A nanobody against a Saprospiraceae NTPase

The binder covers a mostly helical surface of an NTPase from a Saprospiraceae bacterium, where leucine, valine and aromatic side chains lie among charged ones. All structures and binding outcomes here are computed, not measured.

Target: MAIYVLTGEIGSGKTTALFNEIKGQINIGGFLSPVKNQIRQFYFIRNGLYMPMEQLGEHYNTDLVVGKYIFDSKAFNLAKVQFALDWDSSLDLLVLDEFGPLEFKNQGLLPELNPYLKAAQENTKQNMLIVVRNTLMESFAKLYAVNQIIYKEDVSDFFRKVLG

Starting nanobody: QVQLVETGGGLVQAGGSLRLSCAASGNVPSFNYEGWYRQAPGKQRELVAAIFEDGDEIYADSVQGRFTISRDNAKNAVYLQMNSLTPEDTAVYFCNALRFHSDNPLDSSIYWGQGTQVTVSS

Backbone model:
Amino acid sequence: MAIYVLTGEIGSGKTTALFNEIKGQINIGGFLSPVKNQIRQFYFIRNGLYMPMEQLGEHYNTDLVVGKYIFDSKAFNLAKVQFALDWDSSLDLLVLDEFGPLEFKNQGLLPELNPYLKAAQENTKQNMLIVVRNTLMESFAKLYAVNQIIYKEDVSDFFRKVLG
Amino acid sequence: QVQLVETGGGLVQAGGSLRLSCAASGNVPSFNYEGWYRQAPGKQRELVAAIFEDGDEIYADSVQGRFTISRDNAKNAVYLQMNSLTPEDTAVYFCNALRFHSDNPLDSSIYWGQGTQVTVSS
């Protein structure tokens, strides 16, 4: 059982705590969702690339909008590709920051990343750390078997344990 | 069995240009994604440029405006035009291609070339 969840309130510093732990590590893959220049990004851990996942600007009638967000399908397509490449690399830990409202609607990272989550919960050789907001944790636990739920305060000890 | 082979690497003076080619051979499928990555000594492999099946292109910030990815589907080839080269562009450049299988995404076909050296002298 290899799915771990980092949970907490929005803005609780979860992404910052993860950044502090991935510095200097070479066997961690996946992505973080930092805010850079007031725009939410993908940060691809294995190659250091930032990619805006949302954009500010005019909304067109044909754009897909969820609340105030316009999502860049190009960024999500790259995230799916990078995750597949990282999975194929047999890393010690894959980080998915964040599994959120889009994914519960089978959008964003889903459905394409669902097989990886299903495989991780059944295969003890691949560890995943999934970031899920506290308000969505019950819904997430109905979809996937979770080995352990951790909080920001546990992140340092968790990385020490998983990376050895 | 698909093989990716990079050509076009070499030594070039700063400010110069190179064009890398990645040719796919064998029973080449339709790729969803083709990309150029590079790895300098002591550094992680980084994405340089990529092109998706629909023609969308992505560039790393460090190469934006200087490098151009292009694709020739008739030749099963992808190119990287590299202009205004600096010593910081010195690396082994790898091409990558990926096909998601709709019936088993975990068993996607992933191919890497063996790399071509680019050296930019000051």

Numbering runs sequentially along each chain, not by an antibody scheme. Every replacement is in the binder, and each candidate is built on and compared with the current lead, initially the starting nanobody.

1. Q: With p.Tyr33Leu, p.Ile58Tyr and p.Leu106Val, would the binder hold the target more firmly? A: No, far less firmly, by prediction. In the lead, CDR1's Tyr33 rests on target Leu78 and Val81, CDR2's Ile58 on target Met51, Lys74 and Leu78, and CDR3's Leu106 on target Trp87, Pro115, Tyr116 and Ala119. The candidate has no reliable pose, and the three changes cannot be separated.

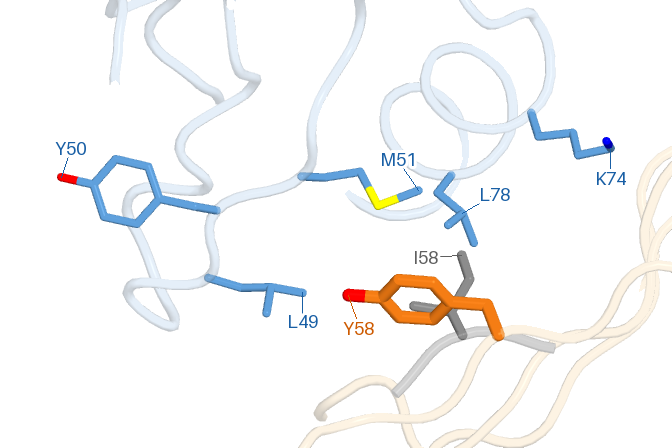
Position 58 in p.Ile58Tyr near target Met51, Lys74 and Leu78, with old side chains gray, new ones orange and target residues blue in all close-ups. The close-ups each come from a single predicted structure, whose polar contacts are dashed; a bond that most other predictions lack is treated as absent in the text.

2. Q: Do p.Ile58Pro, p.Leu98Arg and p.Leu106Gln do anything to binding? A: Yes, they greatly weaken predicted binding. No dependable pose emerges. CDR3's Leu98 had lain against target Leu85, so a charge here, proline's backbone constraint at 58 or a polar group at 106 could each disturb nonpolar packing.

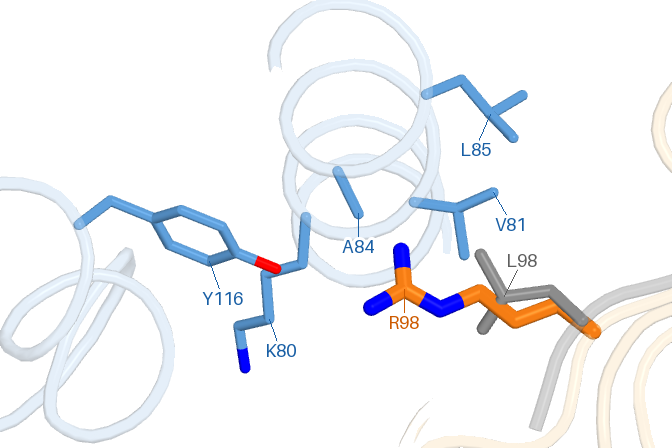
The p.Leu98Arg replacement, overlaid on the earlier pose beside target Val81, Ala84 and Leu85.

3. Q: What is your best estimate: does p.Ile58Glu strengthen, weaken or preserve binding? A: Weakens it greatly, by this estimate. This change alone leaves the binder without a credible pose. Target Met51 and Leu78 probably need isoleucine's compact hydrocarbon, and nearby target Lys74 does not rescue a carboxylate.

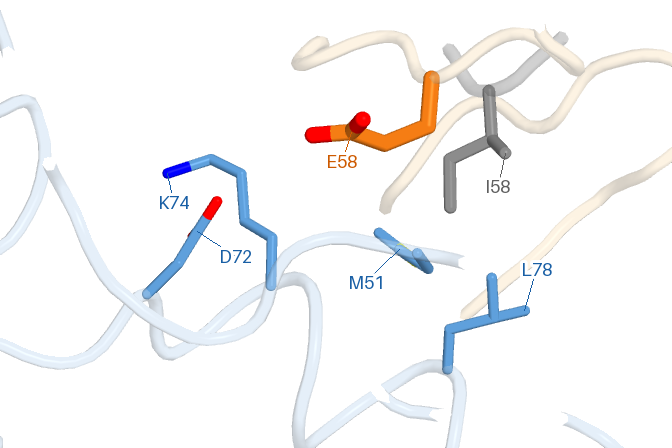
The p.Ile58Glu replacement near target Met51, Asp72, Lys74 and Leu78.

4. Q: What would you expect p.Phe52Tyr and p.Asn96Tyr to do to binding? A: Probably weaken it greatly. CDR2's Phe52 sits against target Asn77 and Leu78, and CDR3's Asn96 against target Leu85. The candidate's placement is uncertain; an added hydroxyl at 52 or a bulky ring at 96 may not fit.

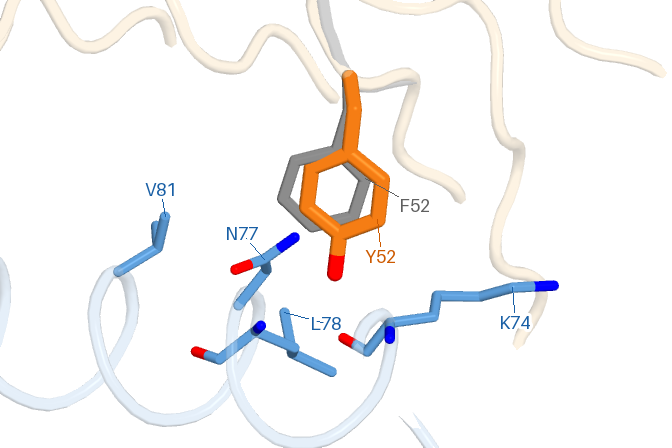
The p.Phe52Tyr replacement, overlaid on the earlier pose beside target Asn77, Leu78 and Val81.

5. Q: Would p.Asp56Ser and p.Pro105Ala give a firmer hold? A: No, the predicted hold is weaker. CDR2's Ser56 touches target Lys74 as aspartate did. In CDR3, Ala105 loses proline's packing on target Pro115 and its backbone hydrogen bond to target Tyr116. Binder Phe100 newly reaches target Lys80 and Glu112, apparently without compensating. Either replacement could be responsible.

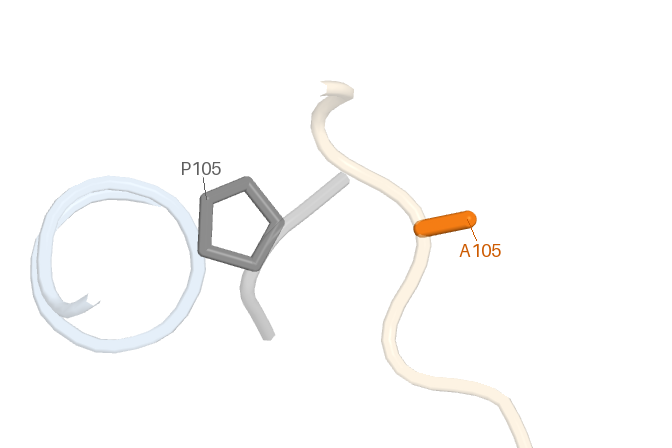
The p.Pro105Ala replacement, with no target residue close enough to draw.

6. Q: Do p.Ile58Asp, p.Leu106Ser and p.Ile110Tyr affect binding? A: Yes, predicted binding falls sharply. No trustworthy pose remains. Asp58 resembles the glutamate of candidate 3 and might suffice, but Ser106 also removes nonpolar bulk, and Tyr110 enlarges a CDR3 side chain that lay against target Leu85 and Asp88.

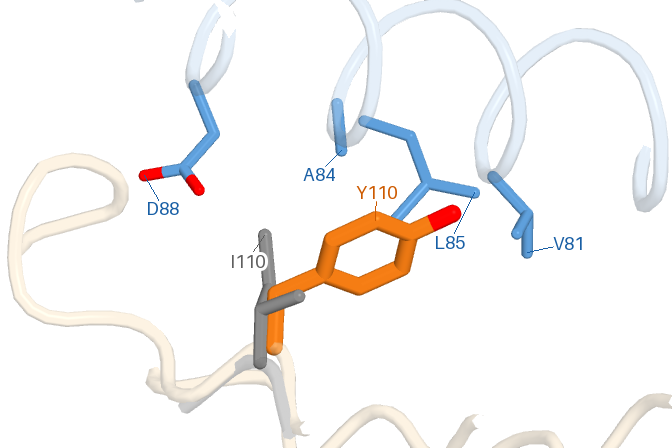
The p.Ile110Tyr replacement, overlaid on the earlier pose beside target Ala84, Leu85 and Asp88.

7. Q: Would you estimate that p.Tyr33Trp, p.Ile58Arg and p.Phe100Lys strengthen, weaken or preserve binding? A: Weaken it greatly, by this estimate. The binder cannot be placed with confidence. Charges replace the nonpolar Ile58 and Phe100, the latter having covered target Val81 and Ala84, while the ring at 33 grows. None can be singled out.

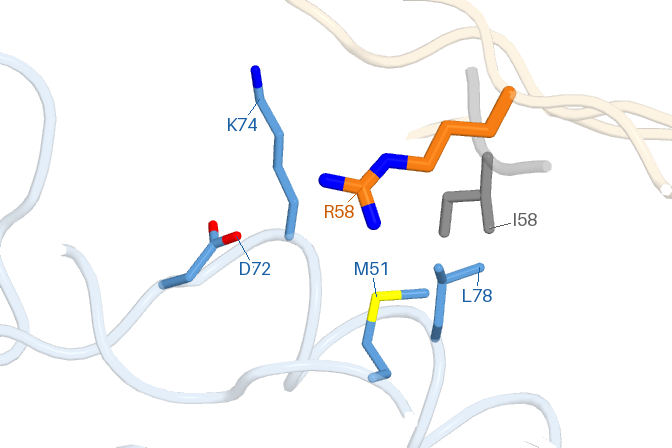
The p.Ile58Arg replacement near target Met51, Asp72, Lys74 and Leu78.

8. Q: What should we expect from p.Asp56Trp? A: Probably stronger binding, so this becomes the current lead. Aspartate touched only target Lys74, whereas tryptophan also covers target Met51 and Leu78, plausibly burying more nonpolar surface. Contacts shift elsewhere too: framework Gln44 meets target Ile26, while binder Phe52 gains target Val81 and binder Phe100 loses it.

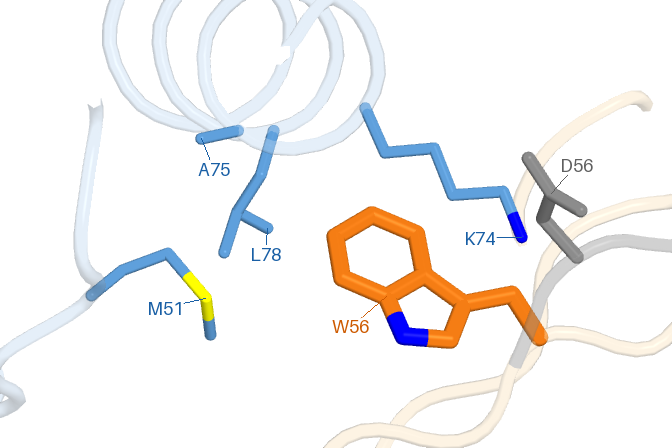
The p.Asp56Trp replacement beside target Met51, Lys74, Ala75 and Leu78.

9. Q: Would the binder hold more firmly with p.Asp107Gln? A: No, about as firmly as before, by prediction. Neither side chain at this CDR3 position makes lasting contact with the target, which may be why removing the charge matters little. The lead keeps Asp107.

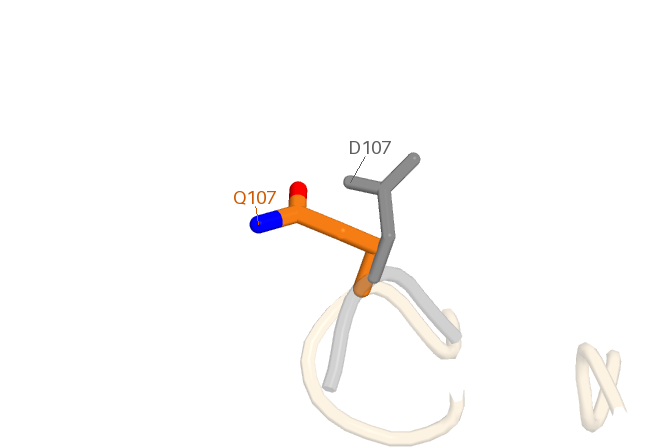
The p.Asp107Gln replacement, with no target residue close enough to draw.

10. Q: Do p.Pro105Gly and p.Asp107Gln together change binding? A: Yes, they strengthen predicted binding, and both enter the current lead. Proline had contacted target Glu112, Pro115 and Tyr116; glycine only grazes target Pro115. However, Gln107 now lies against target Trp87 and Tyr116, and binder Ser108 gains a backbone hydrogen bond to that tyrosine, although binder Tyr33 and Tyr37 lose hydrogen bonds to target Gln82. Since Gln107 alone was neutral, glycine's flexibility probably lets the loop settle differently.

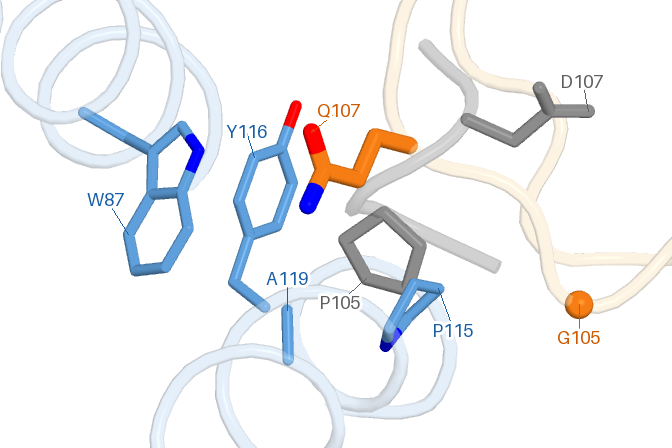
The p.Pro105Gly and p.Asp107Gln replacements near target Trp87, Pro115 and Tyr116.

11. Q: By your estimate, do p.Phe52Trp and p.Ser102Asp strengthen, weaken or preserve binding? A: Weaken it greatly, by this estimate. Trp52 gives up target Asn77 and Leu78 and merely brushes target Lys74, while binder Trp56 also loses Leu78. In CDR3, Asp102 loses serine's contacts with target Pro111 and Glu112. An oversized ring, repulsion from that glutamate, or both may be responsible.

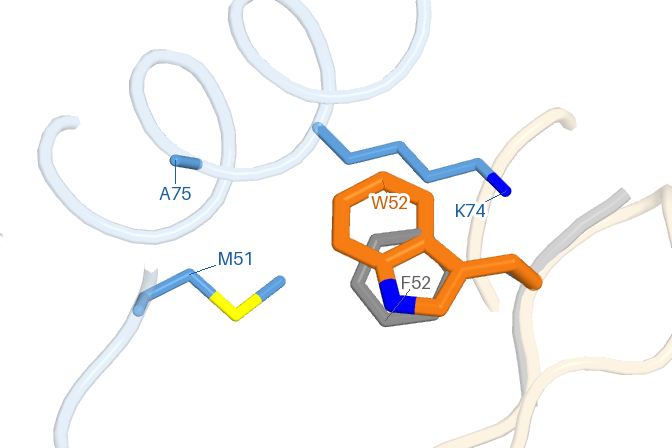
The p.Phe52Trp replacement near target Met51, Lys74 and Ala75.

12. Q: What, if anything, would you expect p.Leu106Arg to do to binding? A: Probably nothing much. In the current lead, Leu106 only skims target Pro115, and arginine does the same. The position now seems exposed enough to tolerate charge, but the lead keeps leucine.

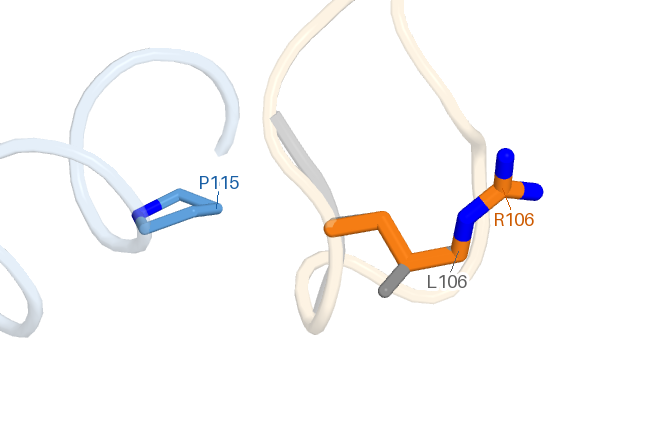
The p.Leu106Arg replacement beside target Pro115.

13. Q: Would p.Tyr33Arg, p.Phe100Leu and p.Leu106Val tighten the hold? A: No, the modelled hold is far weaker. No convincing pose is found. Tyr33 had covered target Val81 and Leu85, and Phe100 target Lys80, Val81 and Glu112. Given the tolerance at 106, losing one or both rings is the likelier cause.

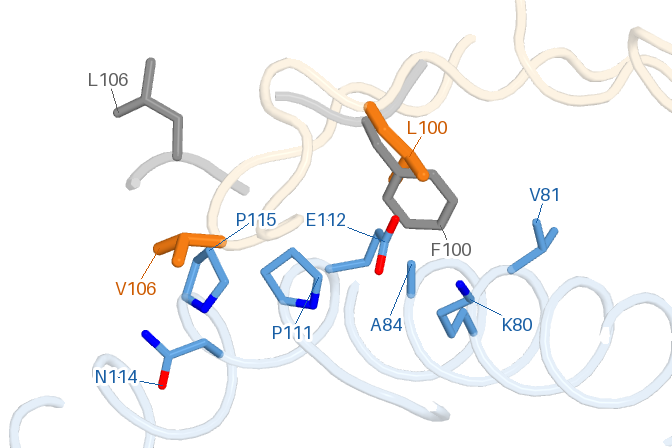
The p.Phe100Leu and p.Leu106Val replacements, overlaid on the earlier pose near target Lys80, Val81, Glu112 and Pro115.

14. Q: Does p.Gln107Ala do anything to binding? A: Not really, it is predicted to be neutral. Alanine keeps target Tyr116 but loses target Trp87, suggesting that glutamine's extra reach contributes little. Gln107 stays.

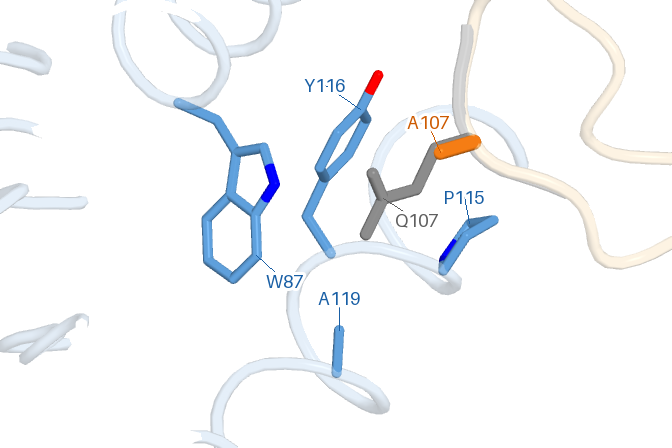
The p.Gln107Ala replacement near target Trp87, Pro115 and Tyr116.

15. Q: What is your estimate for p.Tyr33Glu with p.Phe52Tyr: stronger, weaker or preserved binding? A: Much weaker, by this estimate. The pose becomes unreliable. Glutamate brings charge to where Tyr33 met target Val81 and Leu85, and Tyr52 adds a hydroxyl to the ring that met target Asn77 and Leu78. Neither is tested alone.

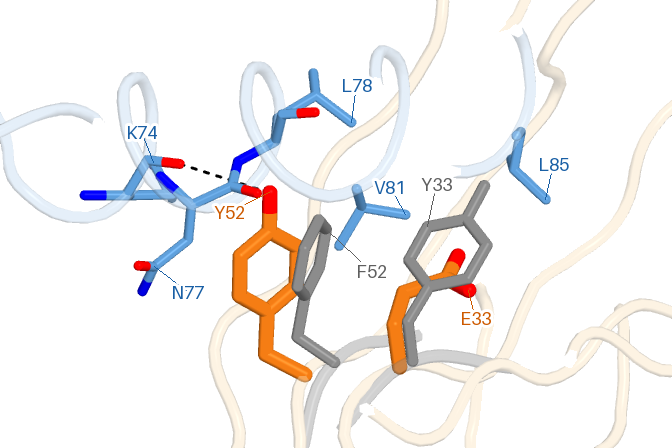
The p.Tyr33Glu and p.Phe52Tyr replacements near target Asn77, Leu78, Val81 and Leu85.

16. Q: What would you expect of p.Glu53Leu, p.Phe100Trp and p.Ser108Ala? A: Probably stronger binding, and all three join the current lead. Trp100 keeps target Lys80, Val81 and Glu112 and adds target Ala84. Ala108 loses serine's side-chain hydrogen bond to target Tyr116 but keeps the backbone one. Neither residue at CDR2 position 53 makes steady contact. Nearby packing shifts, with target Leu85 exchanging binder Tyr33 and Leu98 for Tyr37, and binder Trp56 leaving target Met51. The larger ring at 100 is a plausible but unisolated contributor.

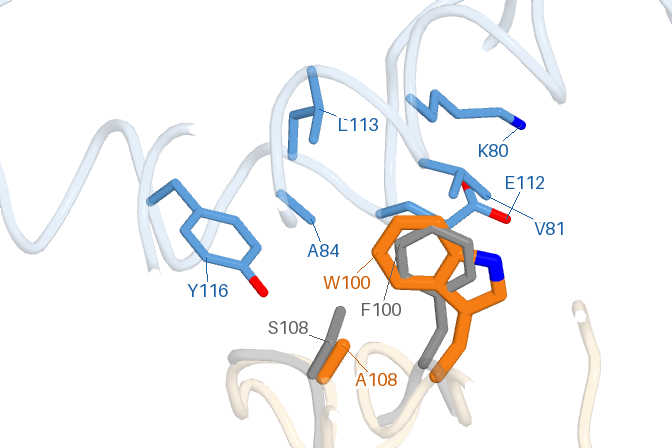
The p.Phe100Trp and p.Ser108Ala replacements near target Lys80, Val81, Ala84, Glu112 and Tyr116.

17. Q: With p.Trp56Asp and p.Ala108Leu, would the binder hold more firmly? A: No, far less firmly, by prediction. Leu108 loses the backbone hydrogen bond to target Tyr116 and only lightly touches it and target Ala84; binder Gln107 loses a hydrogen bond to target Trp87. Leucine may crowd the loop. Asp56 reverses an earlier gain, though contacts do not explain its share, since both residues touch only target Lys74 here.

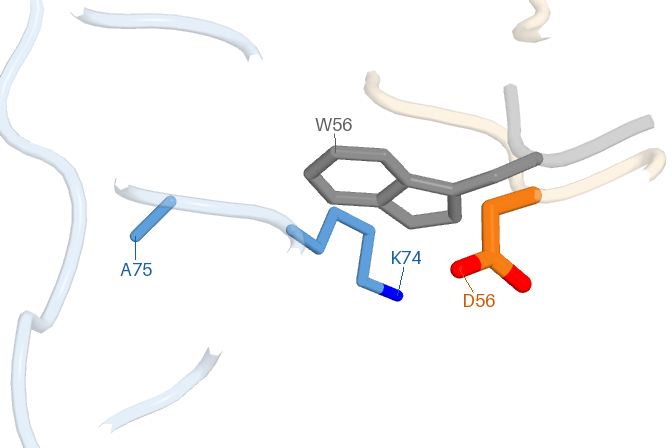
The p.Trp56Asp replacement beside target Lys74 and Ala75.

18. Q: Does p.Gln107Met alter binding? A: Not really, the prediction is neutral. Methionine keeps glutamine's packing against target Trp87, Pro115 and Tyr116 without its hydrogen bond to Trp87, so that bond appears dispensable. The lead is unchanged.

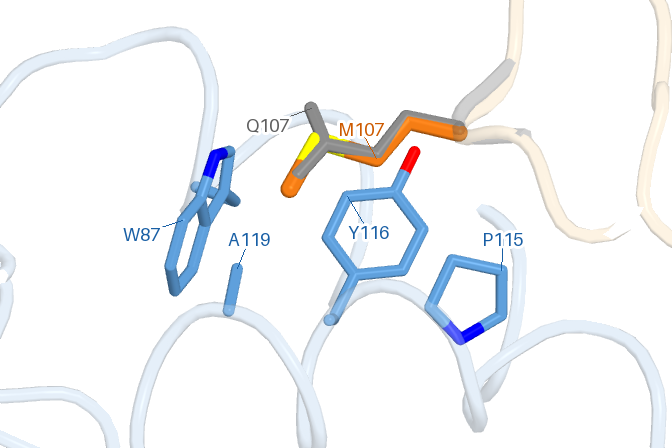
The p.Gln107Met replacement near target Trp87, Pro115 and Tyr116.

The best design overall is candidate 16, carrying p.Glu53Leu, p.Asp56Trp, p.Phe100Trp, p.Pro105Gly, p.Asp107Gln and p.Ser108Ala. It is predicted to bind far better than the starting nanobody, with a confidently modelled interface.

Final nanobody: QVQLVETGGGLVQAGGSLRLSCAASGNVPSFNYEGWYRQAPGKQRELVAAIFLDGWEIYADSVQGRFTISRDNAKNAVYLQMNSLTPEDTAVYFCNALRWHSDNGLQASIYWGQGTQVTVSS

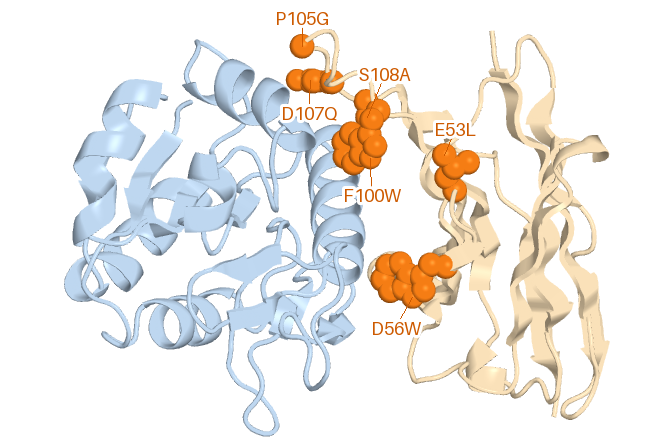
The final complex, with the target pale blue, the binder pale orange and side chains that differ from the start as orange spheres.

For this target, the predictions favor nonpolar and aromatic cover along the helix bearing Lys74, Leu78, Val81 and Leu85. In the binder, that means compact Ile58 against target Met51 and Leu78, and tryptophan at 56 against target Lys74; these two positions have support from single replacements. Combined replacements suggest keeping Tyr33 and Phe52, with a large ring at 100 over target Lys80, Val81, Ala84 and Glu112. Binder Tyr37, Asn96, Leu98, Ile110 and Trp112 complete the cover, with Tyr37 hydrogen-bonding to target Gln82.

Near target Trp87 and Tyr116, the predictions favor flexible glycine at binder position 105, tested alongside Gln107, and a small residue at 108 whose backbone can bond to Tyr116. In that arrangement, 106 accepts arginine and 107 accepts alanine or methionine. Avoid glutamate at 58 most clearly. Other charges at 33, 58, 98, 100 or 102, larger rings at 52 and bulk at 108 also warrant caution, although each appears only alongside other replacements.